Mutating a nanobody against a Paenibacillus acyl carrier protein

The target was the acyl carrier protein from Paenibacillus: MNKVEFINEFEENVVFVEVGSLNVESILADIEEWDSMATVATIALIDEHFDITLKAEKLTSCLTLGDIIALIQHKLEG

The starting nanobody, numbered sequentially along its chain, was: QVQLVESGGGLVQAGGSLRLSCAASGRTLRFYITGWFRQAPGKEREFVAAINGLLGETYYADSVKGRFTISRDNAKNTVYLQMNSLKPEDTAVYYCAAMRGYRGDPPPPSEYAYWGQGTQVTVSS

This is the structural model for those sequences.
Amino acid sequence: MNKVEFINEFEENVVFVEVGSLNVESILADIEEWDSMATVATIALIDEHFDITLKAEKLTSCLTLGDIIALIQHKLEG
Amino acid sequence: QVQLVESGGGLVQAGGSLRLSCAASGRTLRFYITGWFRQAPGKEREFVAAINGLLGETYYADSVKGRFTISRDNAKNTVYLQMNSLKPEDTAVYYCAAMRGYRGDPPPPSEYAYWGQGTQVTVSS
Repeated sequence: MNKVEFINEFEENVVFVEVGSLNVESILADIEEWDSMATVATIALIDEHFDITLKAEKLTSCLTLGDIIALIQHKLEG
Repeated sequence: QVQLVESGGGLVQAGGSLRLSCAASGRTLRFYITGWFRQAPGKEREFVAAINGLLGETYYADSVKGRFTISRDNAKNTVYLQMNSLKPEDTAVYYCAAMRGYRGDPPPPSEYAYWGQGTQVTVSS
């Protein structure tokens, strides 16, 4: 899974926004559906695709979507 | 996109048990609310139970609480309905249905995008 594919899955399955509307500069706090439930969904998404079990604390300290991508950068293709 | 196939129906004596399965293909049910509905002859389709694939929260119609248990196995992409203490009034075609989401209470049947073909459950007295 590459970075674009991850962002698309995050848009569609986690925060329920139009595919292509977010990028690495997107501020998580500005996303209406970004809350504690979305954090659980993100952990599940990352575990499914990359076999990484993140602690919730790692995600709650992220400010942007790019911060989340940095946590998984070493597993992204391309 | 998502295809649902029910199995496990059949004929059973009152007081008996059956386990229904809803096997999904195409997409993981992990990001879906998956539910069971039933329709008896001459009646409207009614809600039985639902499960949140991500959070595991379960919901039951009052008529089945304490007798039916919904569960999921994400590894098999399958949702189960364990039906115990069956009564003749449980006789119906049971349908599995799914919709994308992981939040909130189960919506009415019109919100479910995917439906299985149904499996017959007949409870004799």

Every structure and effect described here was predicted, and none rests on a binding measurement.

Round 1 introduced Y32L in the binder's CDR1, and for predicted binding to the target it was beneficial. The starting design had no reliable docked position, so there were no earlier contacts to compare. Leu32 made no lasting contact with the target either. The smaller side chain may have helped the loop settle, but the contacts did not explain the gain. This variant became the reference, the best design so far and the one on which the next mutation was made.

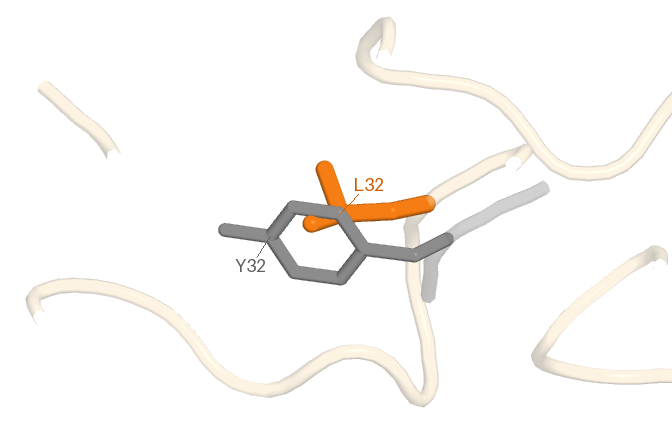
Y32L with no target residue near enough to draw; in the close-ups, the old side chain is gray, the new one orange and target residues blue. The close-ups each come from a single predicted structure, whose polar contacts are dashed; the discussion ignores those that don't recur across predictions.

Round 2 made Y102M in CDR3, and predicted binding went down. The binder's Tyr102 had hydrogen-bonded to the backbone of target Val14 and packed against Val14, Phe16, Met37 and Ala41. With methionine there, the nanobody could no longer be placed with confidence. Methionine is hydrophobic but flexible, and this nonpolar patch probably suited a broad, rigid ring better. The reference kept Tyr102.

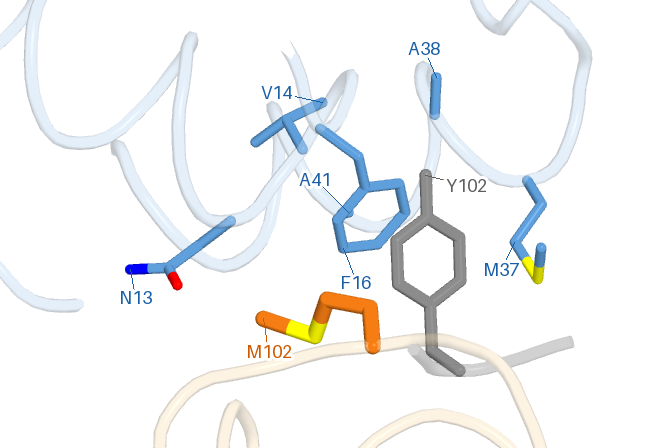
Y102M beside target Val14, Phe16, Met37 and Ala41.

Round 3 paired T28S in CDR1 with P108D in CDR3, which appeared in the model to improve binding greatly. Thr28 had made no steady contact, and Ser28 only grazed target Glu48. Position 108 had no stable contact as either proline or aspartate. Other contacts shifted: binder Leu54 gained packing on target Val40 and binder Arg103 on target Glu33, while Tyr102 lost its packing on Val14. The pair may have adjusted how the loops sat, though neither mutation could be credited alone. Both entered the reference.

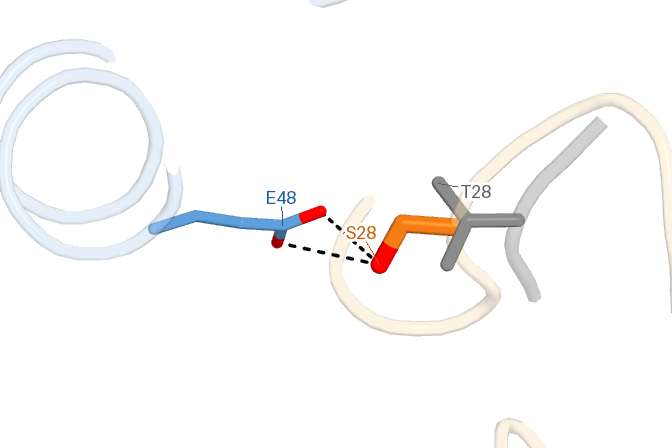
T28S near target Glu48.

Round 4 tried G101S and P107R, both in CDR3, and binding rose according to the model. Gly101 had only brushed Phe16, in a target loop, whereas Ser101 packed against it. Position 107 made no persistent contact before or after. Serine gives the aromatic ring a little more to rest on and restricts the backbone more than glycine does. Either effect could have helped, as could an indirect effect of Arg107. Both mutations were carried forward.

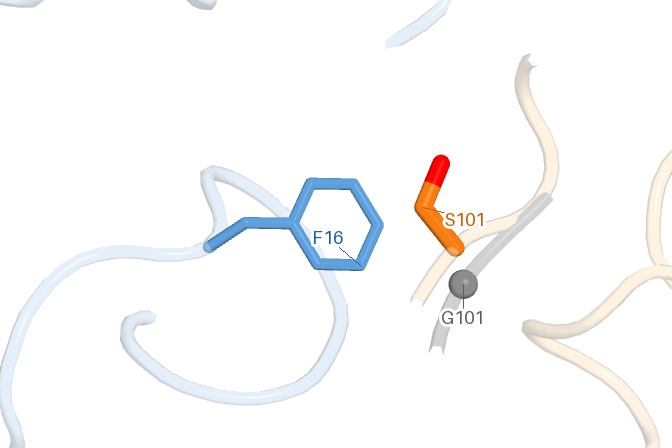
G101S next to target Phe16.

Round 5 combined R30M in CDR1 with S101D in CDR3, and predicted affinity decreased sharply as a result. Binder Arg30 had packed on target Ala44 and formed a salt bridge with Asp47. Met30 packed on Ala44 and Glu48 but had no charge to pair with an acid. Asp101 still lay against target Phe16. Together the mutations removed a positive charge and added a negative one facing an acidic protein, a plausible reason for the loss. The reference was unchanged.

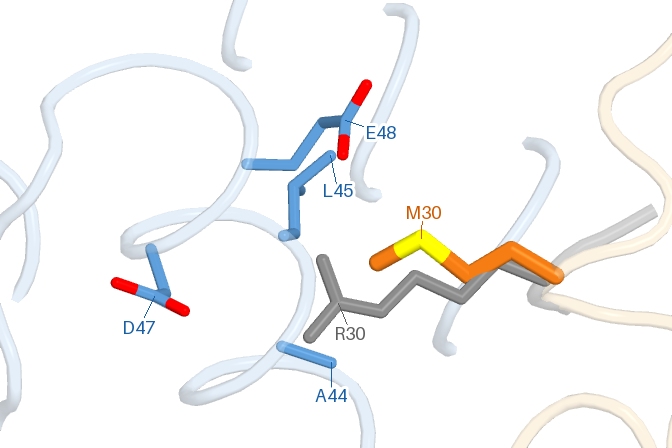
R30M among target Ala44, Leu45, Asp47 and Glu48.

Round 6 tested F31V in CDR1 and Y102P in CDR3. Predicted affinity was much worse. Binder Phe31 had covered Asn13, Ala41, Ala44 and Leu45 on the target's helices, while Tyr102 had packed on Phe16, Met37 and Ala41 and bonded to the Val14 backbone. The variant had no dependable binding position. Alanines leave room on a helix surface for a partner's large side chains, and valine and proline were probably too small to fill it. Proline may also have distorted the loop. Both mutations were discarded.

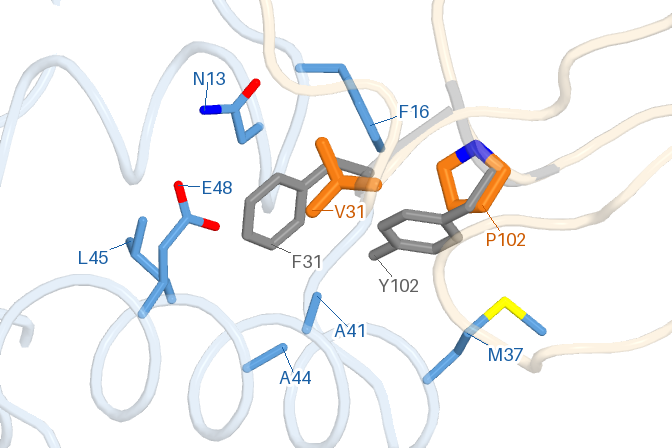
Y102P and F31V laid onto the earlier design's pose, with target Asn13, Phe16, Met37, Ala41, Ala44 and Leu45.

In round 7, R27Y in CDR1 with S101N in CDR3 was strongly detrimental to predicted binding. Binder Arg27 had packed on target Glu12 and hydrogen-bonded to its backbone and to Asn13. Tyr27 bonded instead to Glu9 and Asn13, and Asn101 kept the packing on Phe16. Elsewhere, binder Phe31 traded its contact with target Asn13 for one with Glu48, and binder Arg100 gained a salt bridge with Glu12. The new contacts did not add up to a better interface, perhaps because CDR1 had lost its hold on Glu12. Neither mutation was kept.

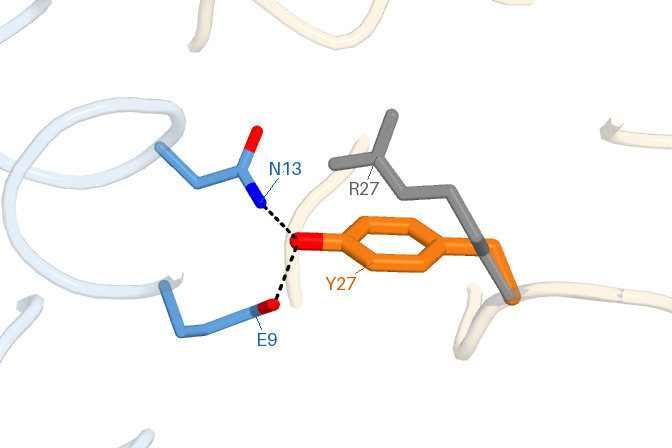
R27Y near target Glu9 and Asn13, with the old binder laid onto the new pose.

Round 8 made L54N in CDR2 and Y102I in CDR3, and modelled binding went down steeply. Binder Leu54 had packed on target Val40 and Ala41, adjoining the patch under Tyr102. No trustworthy complex emerged for the variant. Asparagine put a polar amide where a nonpolar contact had been, and isoleucine lacked tyrosine's flat ring. Either could have been responsible, although the result echoed the loss with methionine at 102. The reference stood.

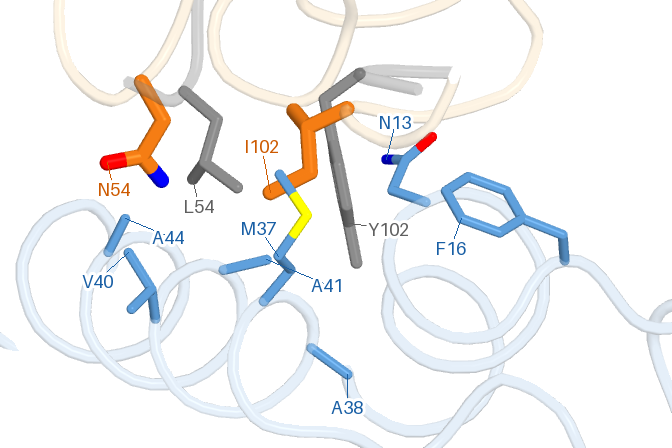
Y102I and L54N with target Phe16, Met37, Val40, Ala41 and Ala44.

Round 9 brought R27G in CDR1 and L55W in CDR2, which appeared to impair predicted binding severely. Gly27 retained none of the arginine's contacts with target Glu12 and Asn13. Trp55, by contrast, packed on target Met37 and Val40, where Leu55 had only skimmed Met37. The extra packing may have been too little to repay the loss at 27, or the bulky ring may have had a cost of its own. The pair was dropped without tryptophan being tested separately.

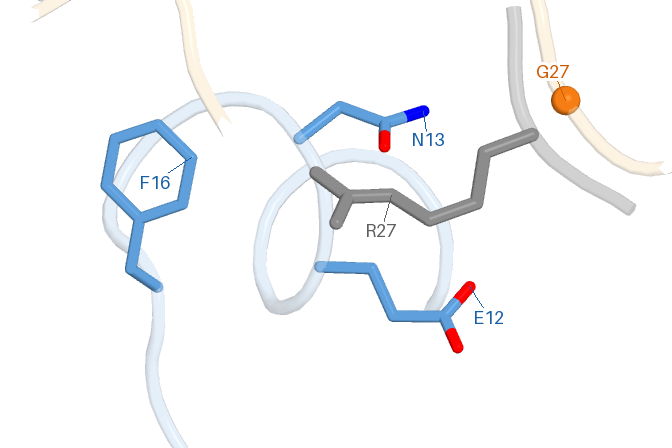
R27G beside target Glu12, Asn13 and Phe16.

Round 10 tried R27D in CDR1 with L54T in CDR2; binding fell heavily, according to the model. The reference had used Arg27 against target Glu12 and Asn13, and Leu54 against Val40 and Ala41, but the variant could not be docked reliably. Aspartate reversed the charge near a glutamate and shortened the side chain's reach. Threonine offered less nonpolar surface than leucine. Both were plausible liabilities, and neither was retained.

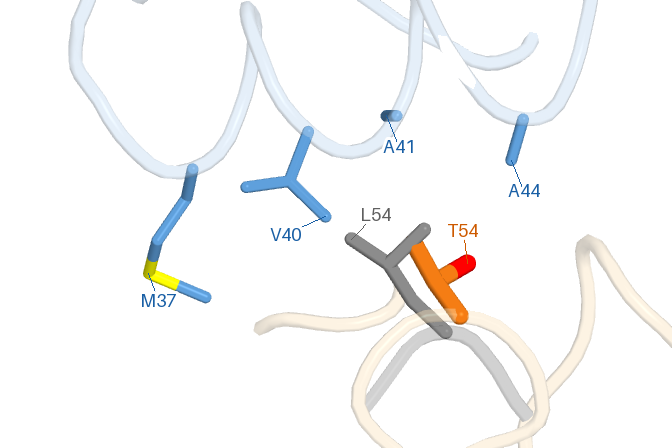
L54T facing target Met37, Val40, Ala41 and Ala44.

Round 11 made D105N in CDR3, after which predicted affinity held about level. Neither Asp105 nor Asn105 kept up any contact with the target. Removing a negative charge might seem attractive against an acidic partner, but at this position it made no clear difference, presumably because the side chain lay outside the interface. The reference kept Asp105.

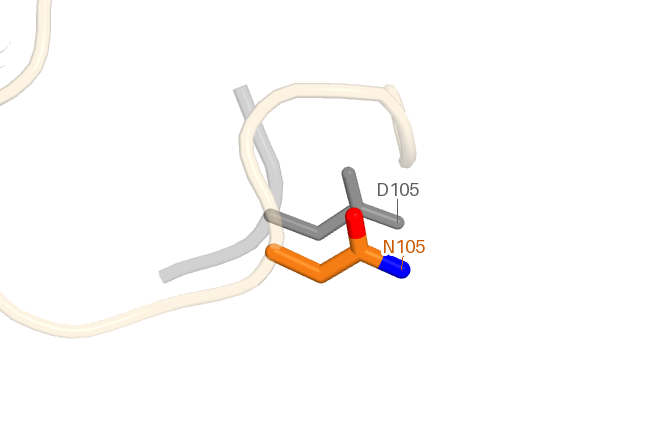
D105N, with no target residue close enough to be drawn.

Round 12 tested F31Q in CDR1 and R103Y in CDR3. Predicted affinity worsened greatly. Binder Arg103 had formed salt bridges with Glu33 and Asp35 in a target loop, hydrogen-bonded to the Glu33 backbone and packed on Met37. Tyrosine could not supply that positive charge, and glutamine was a polar substitute for the Phe31 ring on target Ala41, Ala44 and Leu45. The model found no convincing placement for the variant, and the blame could not be divided. Both mutations were set aside.

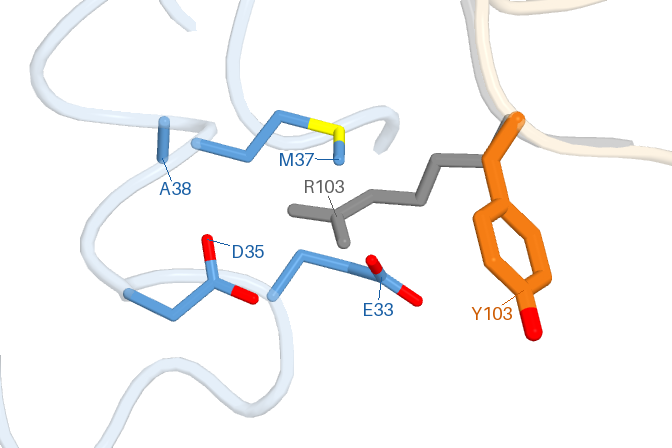
R103Y laid onto the earlier design's pose, near target Glu33, Asp35, Met37 and Ala38.

In round 13, S28N in CDR1 with Y102F in CDR3 was beneficial for predicted binding. Ser28 had scarcely reached target Glu48, whereas the longer Asn28 hydrogen-bonded to it. Phe102 lost the hydrogen bond to the Val14 backbone but still packed on target Phe16, Met37 and Ala41. The design could therefore do without the tyrosine hydroxyl, which suggested that the ring was the important part. Whether the gain came from the new hydrogen bond, the less polar ring or both was unresolved. This variant became the reference.

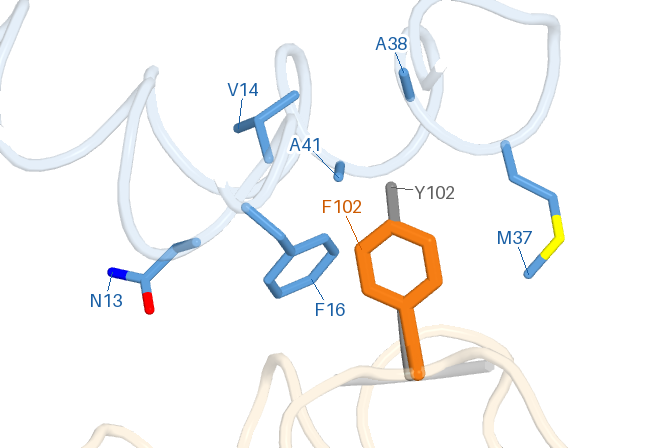
Y102F among target Val14, Phe16, Met37 and Ala41.

Round 14 combined L54F in CDR2 with R103K in CDR3, and computed binding went down a long way. Each mutation preserved the broad chemical class, yet the variant had no well-defined position on the target. Lysine keeps the charge but lacks the flat guanidinium group that probably let Arg103 engage target Glu33 and Asp35 together. Phenylalanine may have been too bulky where Leu54 had fitted against Val40 and Ala41. Shape seemed to matter at one or both sites, and the reference stayed as it was.

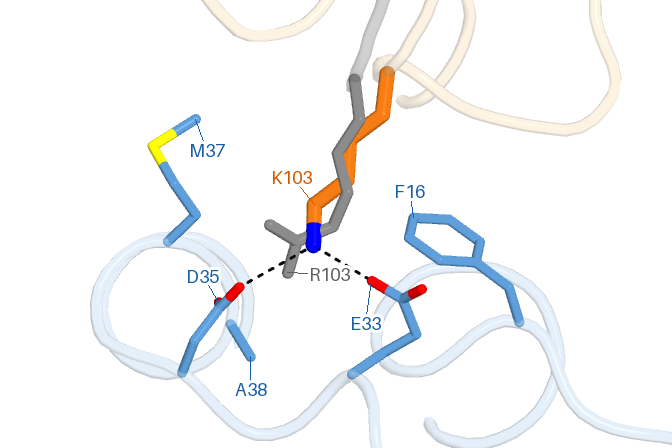
R103K near target Glu33, Asp35 and Met37.

Round 15 made R27N alone in CDR1, and it appeared in the model to impair binding. Arg27 had packed on target Glu12 and bonded to its backbone, while Asn27 made no lasting contact. This isolated a preference that the paired substitutions with tyrosine, glycine and aspartate had only suggested. A long, positively charged side chain probably suited this acidic stretch of helix best. Arg27 stayed.

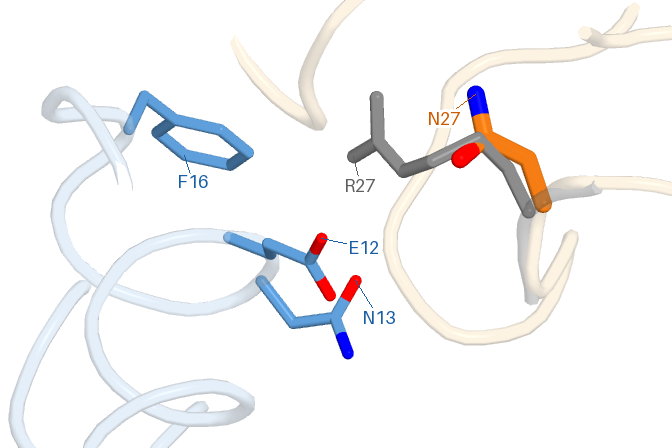
R27N beside target Glu12, Asn13 and Phe16.

Round 16 tried N28T in CDR1 and F102Y in CDR3, and modelled binding dropped. Both restored starting residues. Thr28 lost the hydrogen bond to target Glu48, while Tyr102 regained the one to the Val14 backbone and kept the packing on Phe16, Met37 and Ala41. Exchanging one hydrogen bond for another was evidently not an even trade, though either mutation could have caused the decline. The reference kept Asn28 and Phe102.

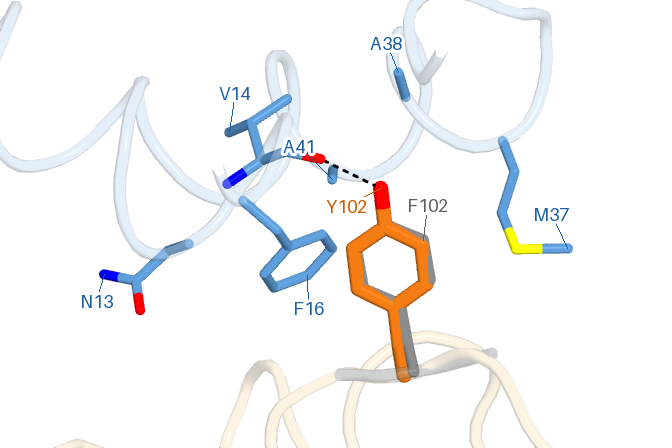
F102Y with target Val14, Phe16, Met37 and Ala41.

Round 17 paired S101D with F102Y in CDR3, and predicted affinity decreased. Asp101 packed on target Phe16 as serine had, and Tyr102 again bonded to the Val14 backbone, so no lost contact explained the result. A carboxylate against a nonpolar ring, or a partly buried hydroxyl, may have paid a price for shedding water. The decline was milder than when S101D accompanied R30M, hinting that losing Arg30 had mattered, although the backgrounds differed. Neither mutation was adopted.

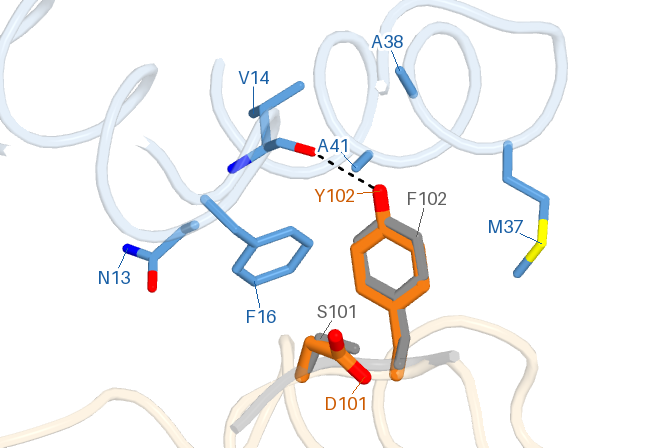
F102Y and S101D near target Val14, Phe16, Met37 and Ala41.

The best design overall was the reference from round 13, which differed from the start by T28N, Y32L, G101S, Y102F, P107R and P108D. It had a confidently modelled interface and was predicted to bind far better than the starting nanobody.

Its sequence was: QVQLVESGGGLVQAGGSLRLSCAASGRNLRFLITGWFRQAPGKEREFVAAINGLLGETYYADSVKGRFTISRDNAKNTVYLQMNSLKPEDTAVYYCAAMRSFRGDPRDPSEYAYWGQGTQVTVSS

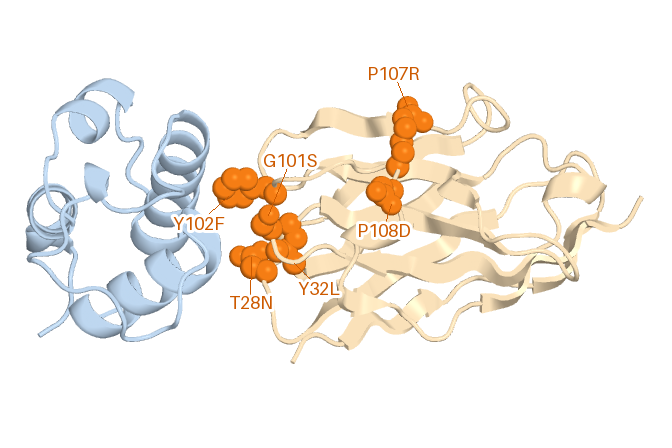
The whole final complex, with the target pale blue, the binder pale orange and the side chains that differ from the start as orange spheres.

The predictions favored a binder that covered the target's nonpolar patch and met the surrounding acids with arginines and hydrogen-bond donors. At the center, they favored aromatic rings at binder positions 31 and 102, with Phe31 on target Asn13, Ala41, Ala44 and Leu45, and Phe102 on Phe16, Met37 and Ala41. Beside these, binder Leu54 lay on target Val40 and Ala41, Leu55 on Met37, and the small, neutral Ser101 on Phe16. Around the edge, binder Arg27 engaged target Glu12, Arg103 paired with Glu33 and Asp35, and Asn28 bonded to Glu48. Binder Arg30 packed on Ala44, and its salt bridge was with Glu48 in the best design, having earlier been with Asp47. Leu32, Arg107 and Asp108 arrived in improved designs without steady contacts, so any benefit from them was probably indirect.

The predictions argued most directly against replacing Arg27 with a short, neutral side chain or giving up the ring at 102. From paired mutations, and so less certainly, they also disfavored small or polar residues at 31, polar or bulkier ones at 54, aspartate or asparagine at 101, and the loss of arginine at 30 or 103, even to lysine at the latter.